Researcher: The target is a NIPSNAP protein from Propionibacteriales.

Target sequence: MFFRCDRYVVVDGKADAFTAFFTRHVLPVREKYGARLVGRWQTEDEVEVLVIWAYESRQAAEEADRLVEQDPATAEARAFLERYLEPICVEQAQLPLYSTVPLGQTALRGLAFR

Starting minibinder: MSRLQRVLNIAARVNEEMPSYPPEEQERIAARLAPLLADAFRNTSDDVTVRYPGGRTKRFRPIPQ

Co-folded model of the target and the binder:
């Protein structure tokens, strides 16, 4: 079990266009290679989007990244975006997950079986 | 702290600590956590606070789908 978080910075006013693009072009190719969408979140001003993916393992996630990049659907998605006069998204990055609870206060097994 | 925020903290701990358990224990932990994580992530009423490197935090809300 392994989780990834992607962060997108969306052009102001383009949140709906980004959601449509993500759902049509990003989600299917990620799911094809073993990603499971856990959820999507956005800031109140709709300019930042977080996406959390689950994988069977860290290795599965790394292989999925490689396969997604090589898939023709990824090139098609880029070509689709290039037809816009204005960008939809100005930044995309993989973000490490952080904990607001200090590590070591409760072991992972203790959190699972409480 | 909100229930969803606790679940995200658990997800971060999974990434860091799960490899340290024997495979059989990993499966038991995963089986217990998976429904809790899925249930909490489907809760559309809770915001999520993300702490970026450098200590800056931002509040996010779920996108319904």
């Amino acid at each position: 079990m392994f989780f990834r978080c992607d962060r997108y910075v969306v052009v102001d006013g383009k949140a709906d266009a980004f959601t449509a693009f993500f759902t049509r072009h990003v989600l299917p190719v990620r799911e094809k290679y073993g990603a499971r969408l856990v959820g999507r979140w956005q800031t109140e001003d709709e300019v930042e989007v977080l996406v959390i993916w689950a994988y069977e393992s860290r290795q599965a996630a790394e292989e999925a990244d490689r396969l997604v990049e090589q898939d023709p659907a990824t090139a098609e998605a880029r070509a689709f975006l290039e037809r816009y006069l204005e960008p939809i998204c100005v930044e995309q990055a993989q973000l490490p997950l952080y904990s607001t609870v200090p590590l070591g206060q409760t072991a992972l097994r203790g959190l699972a079986f409480r | 702290m909100s229930r969803l925020q606790r679940v995200l903290n658990i997800a971060a701990r999974v990434n860091e600590e799960m490899p340290s358990y024997p495979p059989e224990e990993q499966e038991r932990i995963a089986a217990r956590l998976a429904p809790l994580l899925a249930d909490a992530f489907r809760n559309t009423s809770d915001d999520v606070t993300v702490r970026y490197p450098g200590g800056r935090t931002k509040r996010f809300r779920p996108i319904p789908q």

Modeller: All structures and binding effects here are computed, not measured.

Researcher: Round 1 substitutes I to W at position 29 and R to Y at position 59 of the binder. I29, in helix 2, rests against target L108 and R109, while R59, in strand 2, grazes target T43. What happens?

Modeller: Predicted binding is improved, and this becomes the template. The binder shifts, leaving W29 just brushing target S99 and Y59 brushing target Q42, T43 and E44. Binder N9 loses a hydrogen bond to target T100. These contacts don't explain the gain, though the bulky tryptophan may favor a different seating.

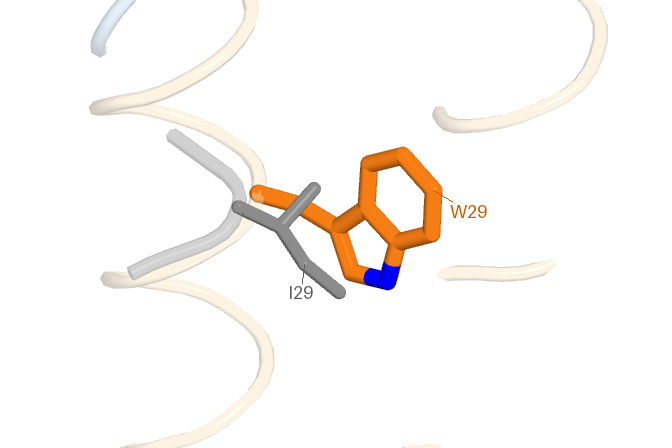
I to W at position 29, with the old binder overlaid on the new pose and no target residue near enough to draw; close-ups show old side chains gray, new ones orange and target residues blue. Here and below, any dashes link polar atoms that lie close in one sampled model; the text counts only contacts that most of the models share.

Researcher: Round 2 has N to Q at position 15 and R to M at position 61. In helix 1, N15 hydrogen-bonds to the backbone of target P96 and contacts target Y98. R61 pairs backbones with target Q42.

Modeller: It scores far below the template. Yet Q15 bonds to the backbone of target P96, L97 and Y98, and M61 keeps the pairing and meets target E44. The pose moves, so those added bonds may come at the expense of overall fit.

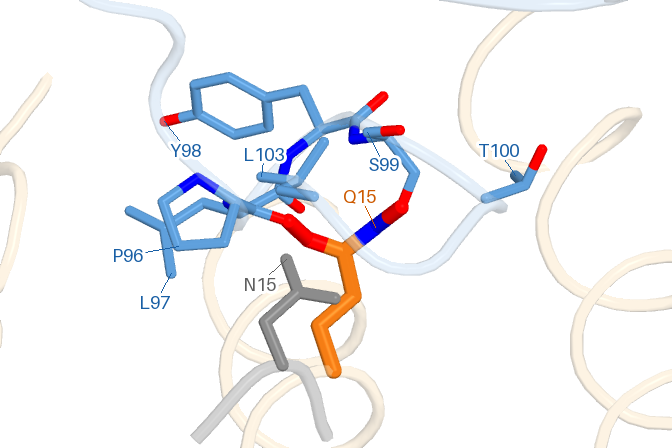
N to Q at position 15, beside target P96, L97 and Y98.

Researcher: Round 3 takes W to I at position 29 and K to V at position 58. W29 skims target S99, and K58, in strand 2, lies against target T43 and E48.

Modeller: Computed binding goes down sharply. In a shifted pose, I29 returns to target L108 and R109, while V58 hardly reaches T43 or E48. Losing a long, positive side chain beside that glutamate could matter, as could losing the tryptophan.

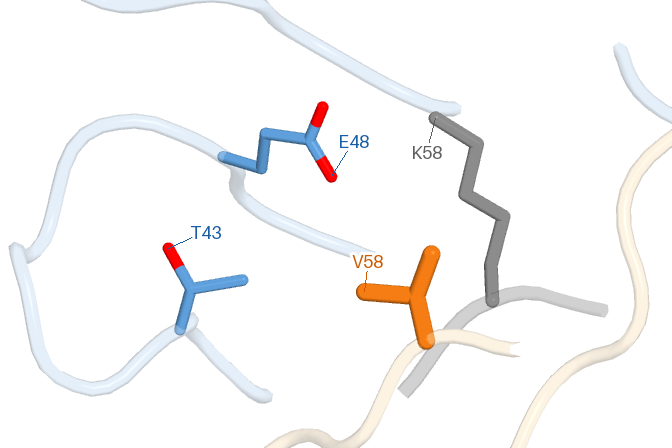
K to V at position 58 near target T43 and E48, with the old binder overlaid on the new pose.

Researcher: What about round 4, A to F at position 30 and P to M at position 62? A30, in helix 2, lightly touches target S99 and T100. P62, in strand 2, sits against target W41.

Modeller: Predicted affinity is much lower, and no reliable pose emerges. Phenylalanine may crowd the target loop, or flexible methionine may loosen a backbone that proline holds in shape.

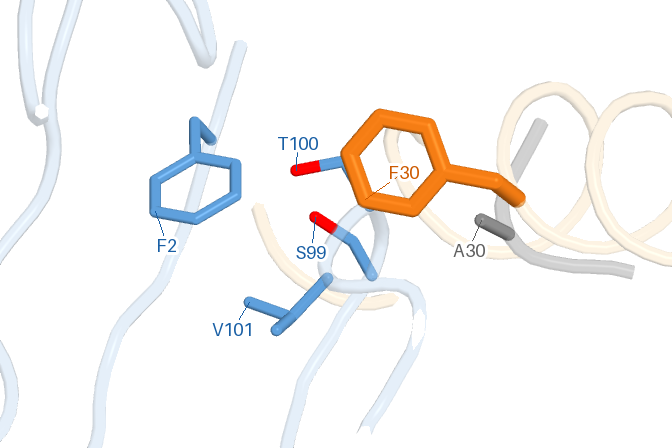
A to F at position 30, overlaid on the template's pose near target S99, T100 and V101.

Researcher: Round 5 brings R to Y at position 3 and Y to R at position 59. Binder R3, in helix 1, has no lasting target contact, and Y59 grazes target Q42, T43 and E44.

Modeller: This scores above the template and replaces it, carrying Y3 and W29 forward with the original R59 restored. Y3 stays clear of the target, and R59 grazes the same residues. The pose adjusts, bringing binder L8 against target Y98, so the benefit may be indirect. Neither substitution can be credited alone.

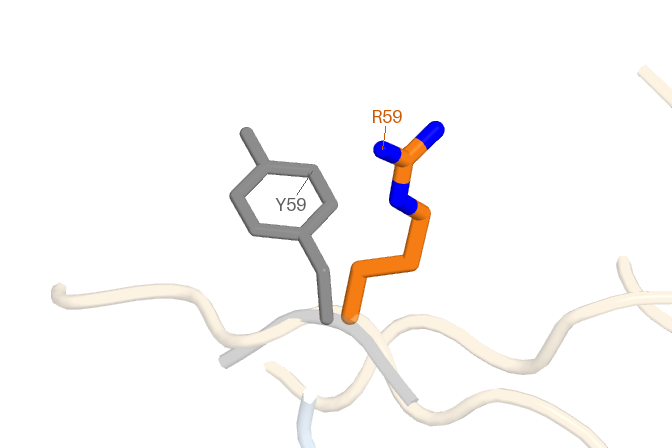
Y to R at position 59, with no target residue near enough to draw.

Researcher: Round 6 pairs L to I at position 37 with F to I at position 60. Binder L37, in helix 2, contacts target F3 and T100. F60, in strand 2, nestles among target W41, Q42, T43, E48, V49 and L50.

Modeller: Predicted binding is greatly reduced, with no dependable placement of the binder. Isoleucine probably cannot cover the surface that the flat ring does, and its branching near the backbone suits a helix less well than leucine.

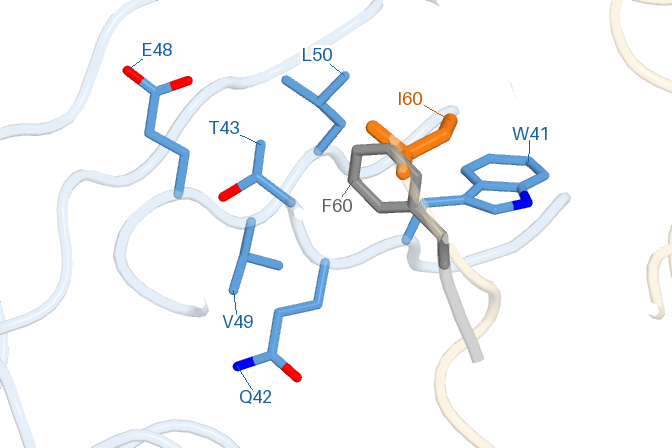
F to I at position 60, among target W41, T43, E48 and L50.

Researcher: In round 7, it's A to Q at position 38 and F to L at position 60. A38, in helix 2, touches target F3, and F60 spans that same patch.

Modeller: The variant falls far below the template in score. The binder shifts and Q38 makes no steady contact. L60 retains target W41, Q42 and T43 but misses E48, V49 and L50, suggesting that being hydrophobic is not enough here without the ring's reach.

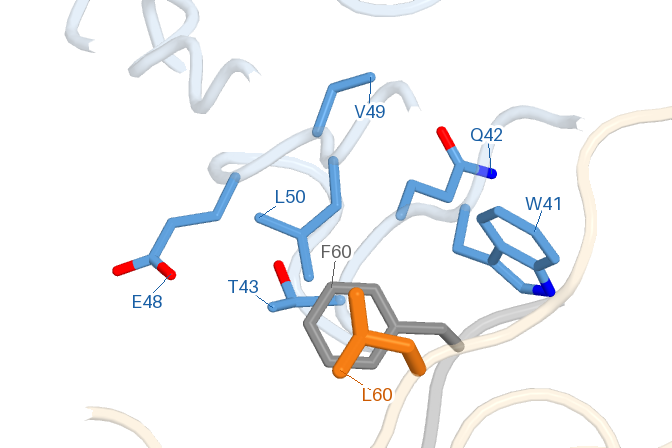
F to L at position 60, with target W41, Q42, T43, E48, V49 and L50.

Researcher: Round 8 changes loop residues: T to D at position 44 and Q to R at position 65. T44 leans on target W41, while Q65 skims target L37, G39 and R40.

Modeller: Computed binding drops steeply. Neither new residue holds a contact, and the altered pose separates binder L8 from target Y98. Charged aspartate is probably a poorer neighbor for the tryptophan than threonine, with its methyl group.

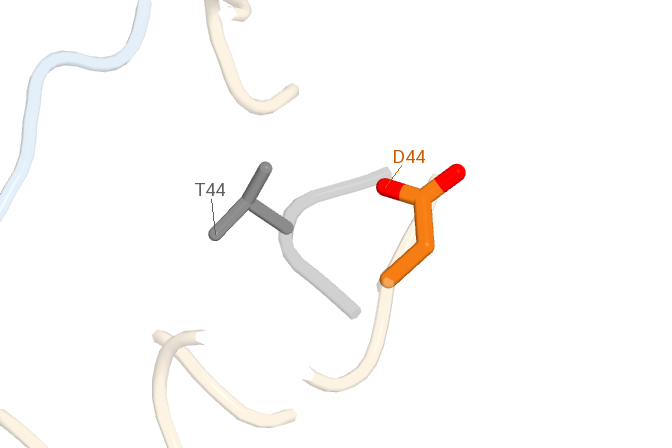
T to D at position 44, with the old binder overlaid on the new pose and no target residue near enough to draw.

Researcher: How does round 9 fare, with A to S at position 11 and P to V at position 62? A11, in helix 1, just reaches target L97, and P62 rests on target W41.

Modeller: Predicted affinity is far lower, although S11 gains a hydrogen bond to the L97 backbone and V62 still meets W41. The contacts don't account for it. Serine's weaker helix preference or the loss of proline's rigidity might.

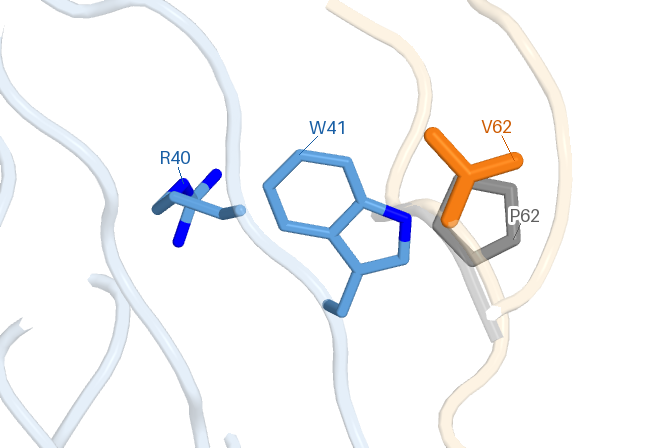
P to V at position 62, beside target R40 and W41.

Researcher: Round 10 is F to S at position 41 and Y to D at position 52. F41, in helix 2, contacts target F3, V38 and I52. Binder Y52, in strand 1, lies along target R7 and hydrogen-bonds to it and to target E48.

Modeller: It scores well below the template, by a large margin. The pose changes, S41 only brushes target L37 and V38, and D52 disengages. Small polar residues likely leave both the hydrophobic patch and the arginine uncovered.

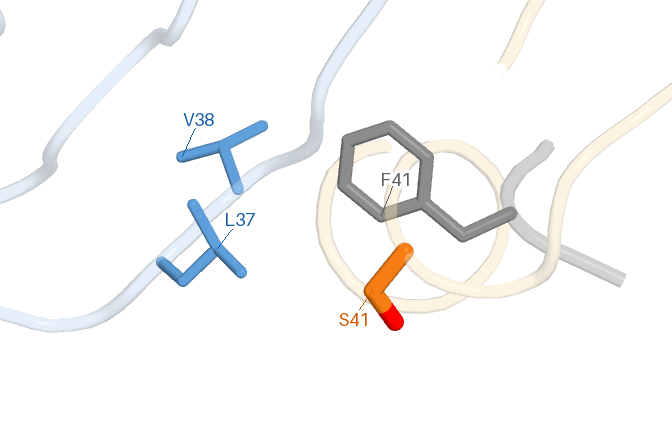
F to S at position 41 near target L37 and V38, with the old binder overlaid on the new pose.

Researcher: Round 11 combines F to S at position 60 with R to L at position 61. F60 covers the patch from target W41 to L50, and R61 pairs with the target Q42 backbone.

Modeller: Computed binding goes far down, and the binder's position becomes uncertain. Leucine can still make backbone bonds in principle, so I suspect mainly the space that serine would leave empty.

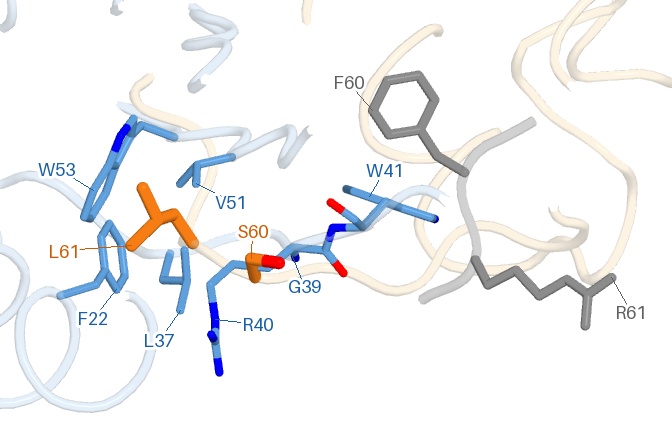
F to S at position 60 and R to L at position 61, overlaid on the template's pose near target G39, R40 and W41.

Researcher: Round 12 starts from those same contacts, with F to E at position 60 and R to N at position 61.

Modeller: Predicted binding is severely reduced, again without a trustworthy pose. Glutamate would put negative charge near target E48 and the hydrophobic L50. Every replacement of F60 fares badly, which points to the ring, though each comes with a second substitution.

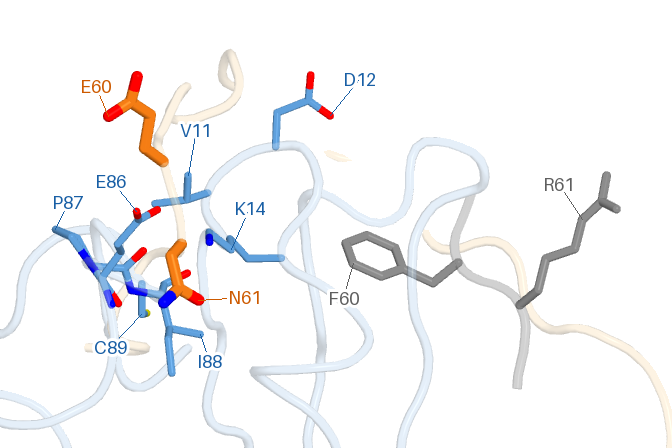
F to E at position 60 and R to N at position 61, overlaid on the template's pose, with target V11, D12, K14, E86 and P87 drawn.

Researcher: For round 13, we have Y to I at position 52 and P to R at position 53. Y52 bonds to target R7 and E48, while P53, in a loop, has no consistent target contact.

Modeller: Predicted affinity is lower. I52 only grazes E48, and R53 finds no partner. Isoleucine has neither a hydroxyl for those bonds nor a ring to lay against arginine, which plausibly contributes.

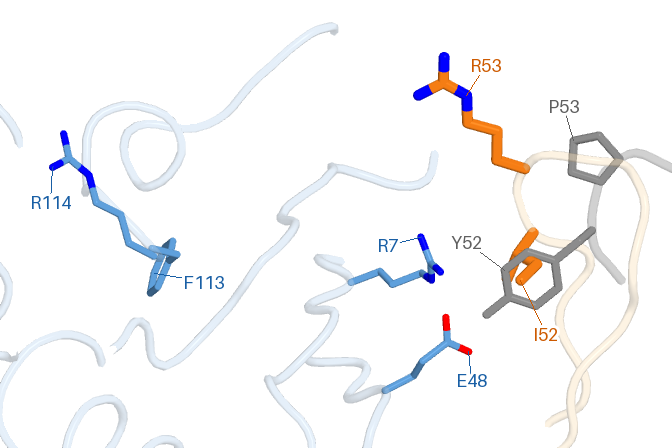
Y to I at position 52 and P to R at position 53, near target R7, E48 and R114.

Researcher: Round 14 makes D to I at position 46 and I to E at position 63, both in loops. The D46 backbone hydrogen-bonds to target W41. I63 pairs backbones with target R40 and nestles against R40, W41 and Q42.

Modeller: The score is far below the template's, and the complex has no clear arrangement. Glutamate may offer too little nonpolar surface despite the nearby arginine, and isoleucine could distort the loop at 46.

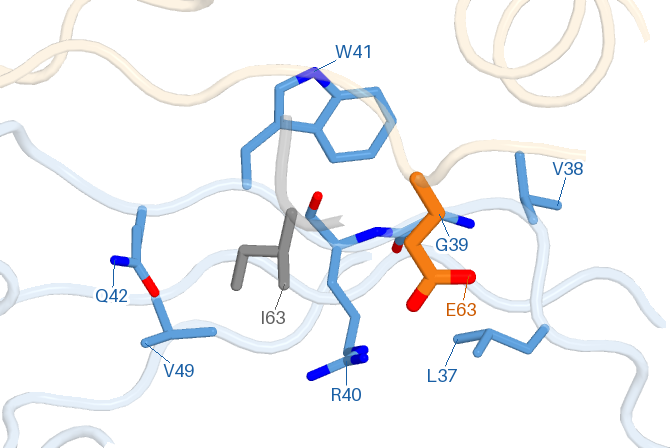
I to E at position 63, overlaid on the template's pose beside target R40, W41 and Q42.

Researcher: And round 15, M to A at position 18 with T to D at position 44? M18, in helix 1, contacts target P102, and T44 contacts target W41.

Modeller: Computed binding falls heavily, with no convincing pose. Alanine is probably too short to reach the proline, but D44 also features in round 8's large loss, so M18's share is unclear.

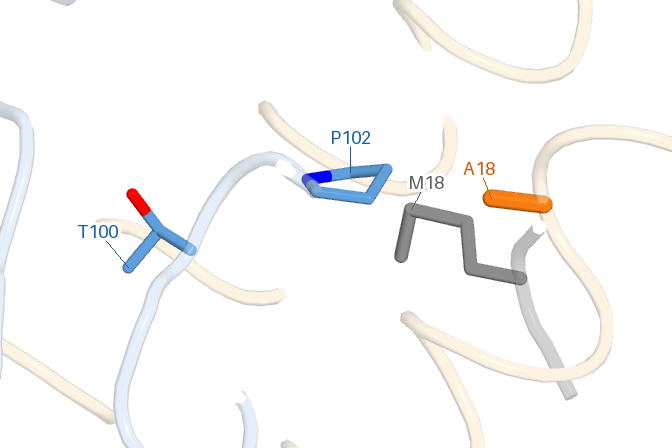
M to A at position 18, overlaid on the template's pose near target T100 and P102.

Researcher: Round 16 uses D to G at position 46 and Y to F at position 52. D46 bonds through its backbone to target W41, and Y52 bonds to target R7 and E48.

Modeller: Predicted affinity is much lower, and the binder cannot be placed reliably. Phenylalanine lacks the hydroxyl, but so does isoleucine in round 13, where the loss is smaller. Glycine loosening the loop may therefore add to the damage.

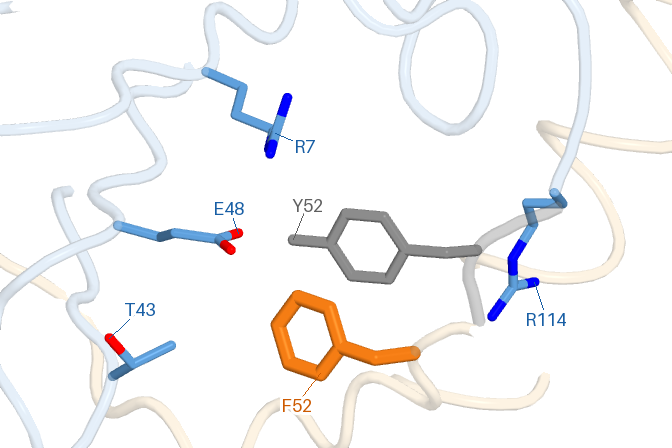
Y to F at position 52, overlaid on the template's pose near target R7 and E48.

Researcher: Round 17 has N to D at position 9 and T to P at position 44. N9, in helix 1, brushes target R114, and T44 sits against target W41.

Modeller: Predicted binding is reduced. D9 makes no lasting contact despite its charge, while P44 keeps W41 and adds target V38. The contacts leave the decline unexplained, though proline could strain the loop.

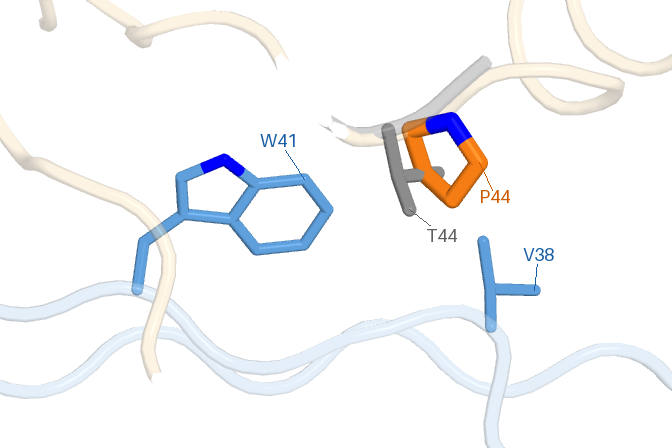
T to P at position 44, beside target V38 and W41.

Researcher: In round 18, the substitutions are D to M at position 46 and V to Y at position 48. The D46 backbone and the V48 side chain, in strand 1, both engage target W41.

Modeller: It scores far below the template, even though both contacts survive. Binder L33 replaces L8 against target Y98. Tyrosine's bulk may disturb the packing, or aspartate may help shape its loop, which would fit all the losses involving position 46.

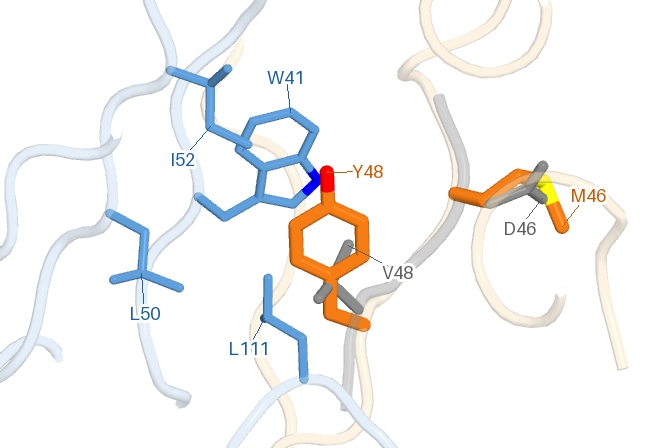
D to M at position 46 and V to Y at position 48 near target W41, L50 and I52, with the old binder overlaid on the new pose.

Researcher: Round 19 joins N to D at position 15 with T to P at position 44. N15 bonds to the target P96 backbone and touches P96 and L97. T44 meets target W41.

Modeller: Computed binding goes down a long way. P44 retains W41, but D15 loses the hydrogen bond and the L97 contact. Aspartate cannot donate to a backbone carbonyl as asparagine can, which may explain why this fares worse than round 17, also carrying P44.

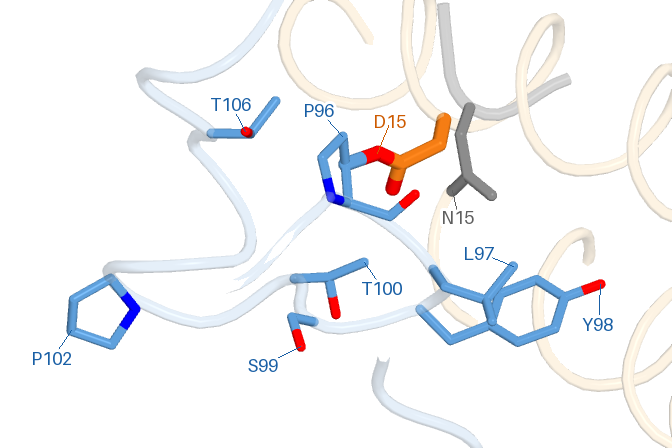
N to D at position 15, beside target P96, L97 and Y98.

Researcher: Which design is best overall?

Modeller: The round 5 template, which scores far above the start and has a confidently predicted interface. It differs by R to Y at position 3 and I to W at position 29, neither a notable contact itself.

Final sequence: MSYLQRVLNIAARVNEEMPSYPPEEQERWAARLAPLLADAFRNTSDDVTVRYPGGRTKRFRPIPQ

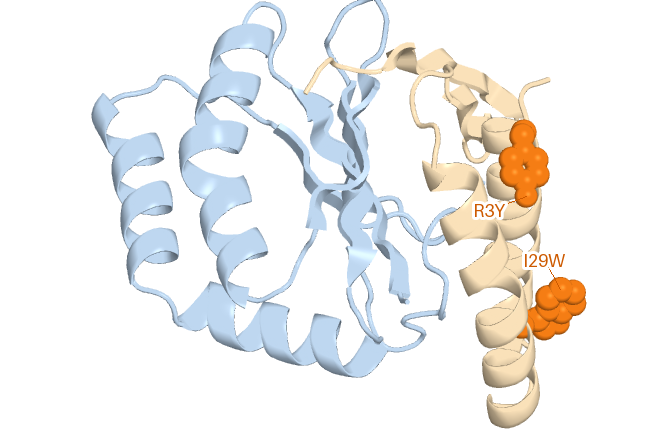
The final complex, with the target pale blue, the binder pale orange and side chains differing from the start as orange spheres.

Researcher: So what does this target want from a binder?

Modeller: Since substitutions come in pairs, individual preferences are inferences. The predictions favor a binder strand pairing with target R40 and Q42 through positions 63 and 61, with aromatic F60 covering the adjacent patch. Around target W41, they favor compact T44, V48, P62 and I63, with D46 in the loop.

Binder L37, A38 and F41 give target F3 a nonpolar surface, while Y52's ring and hydroxyl and K58's positive charge suit target R7 and E48. Along the target loop from P96 to P102, the predictions favor N15 as a short hydrogen-bond donor, with nonpolar L8, A12 and M18. They also favor keeping Y3 and W29, perhaps for how they seat the binder.

They disfavor shrinking the interface aromatics, introducing acidic residues at 15, 44, 60 or 63, and adding bulk at 30 or 48. Extra hydrogen bonds alone do not ensure better predicted binding.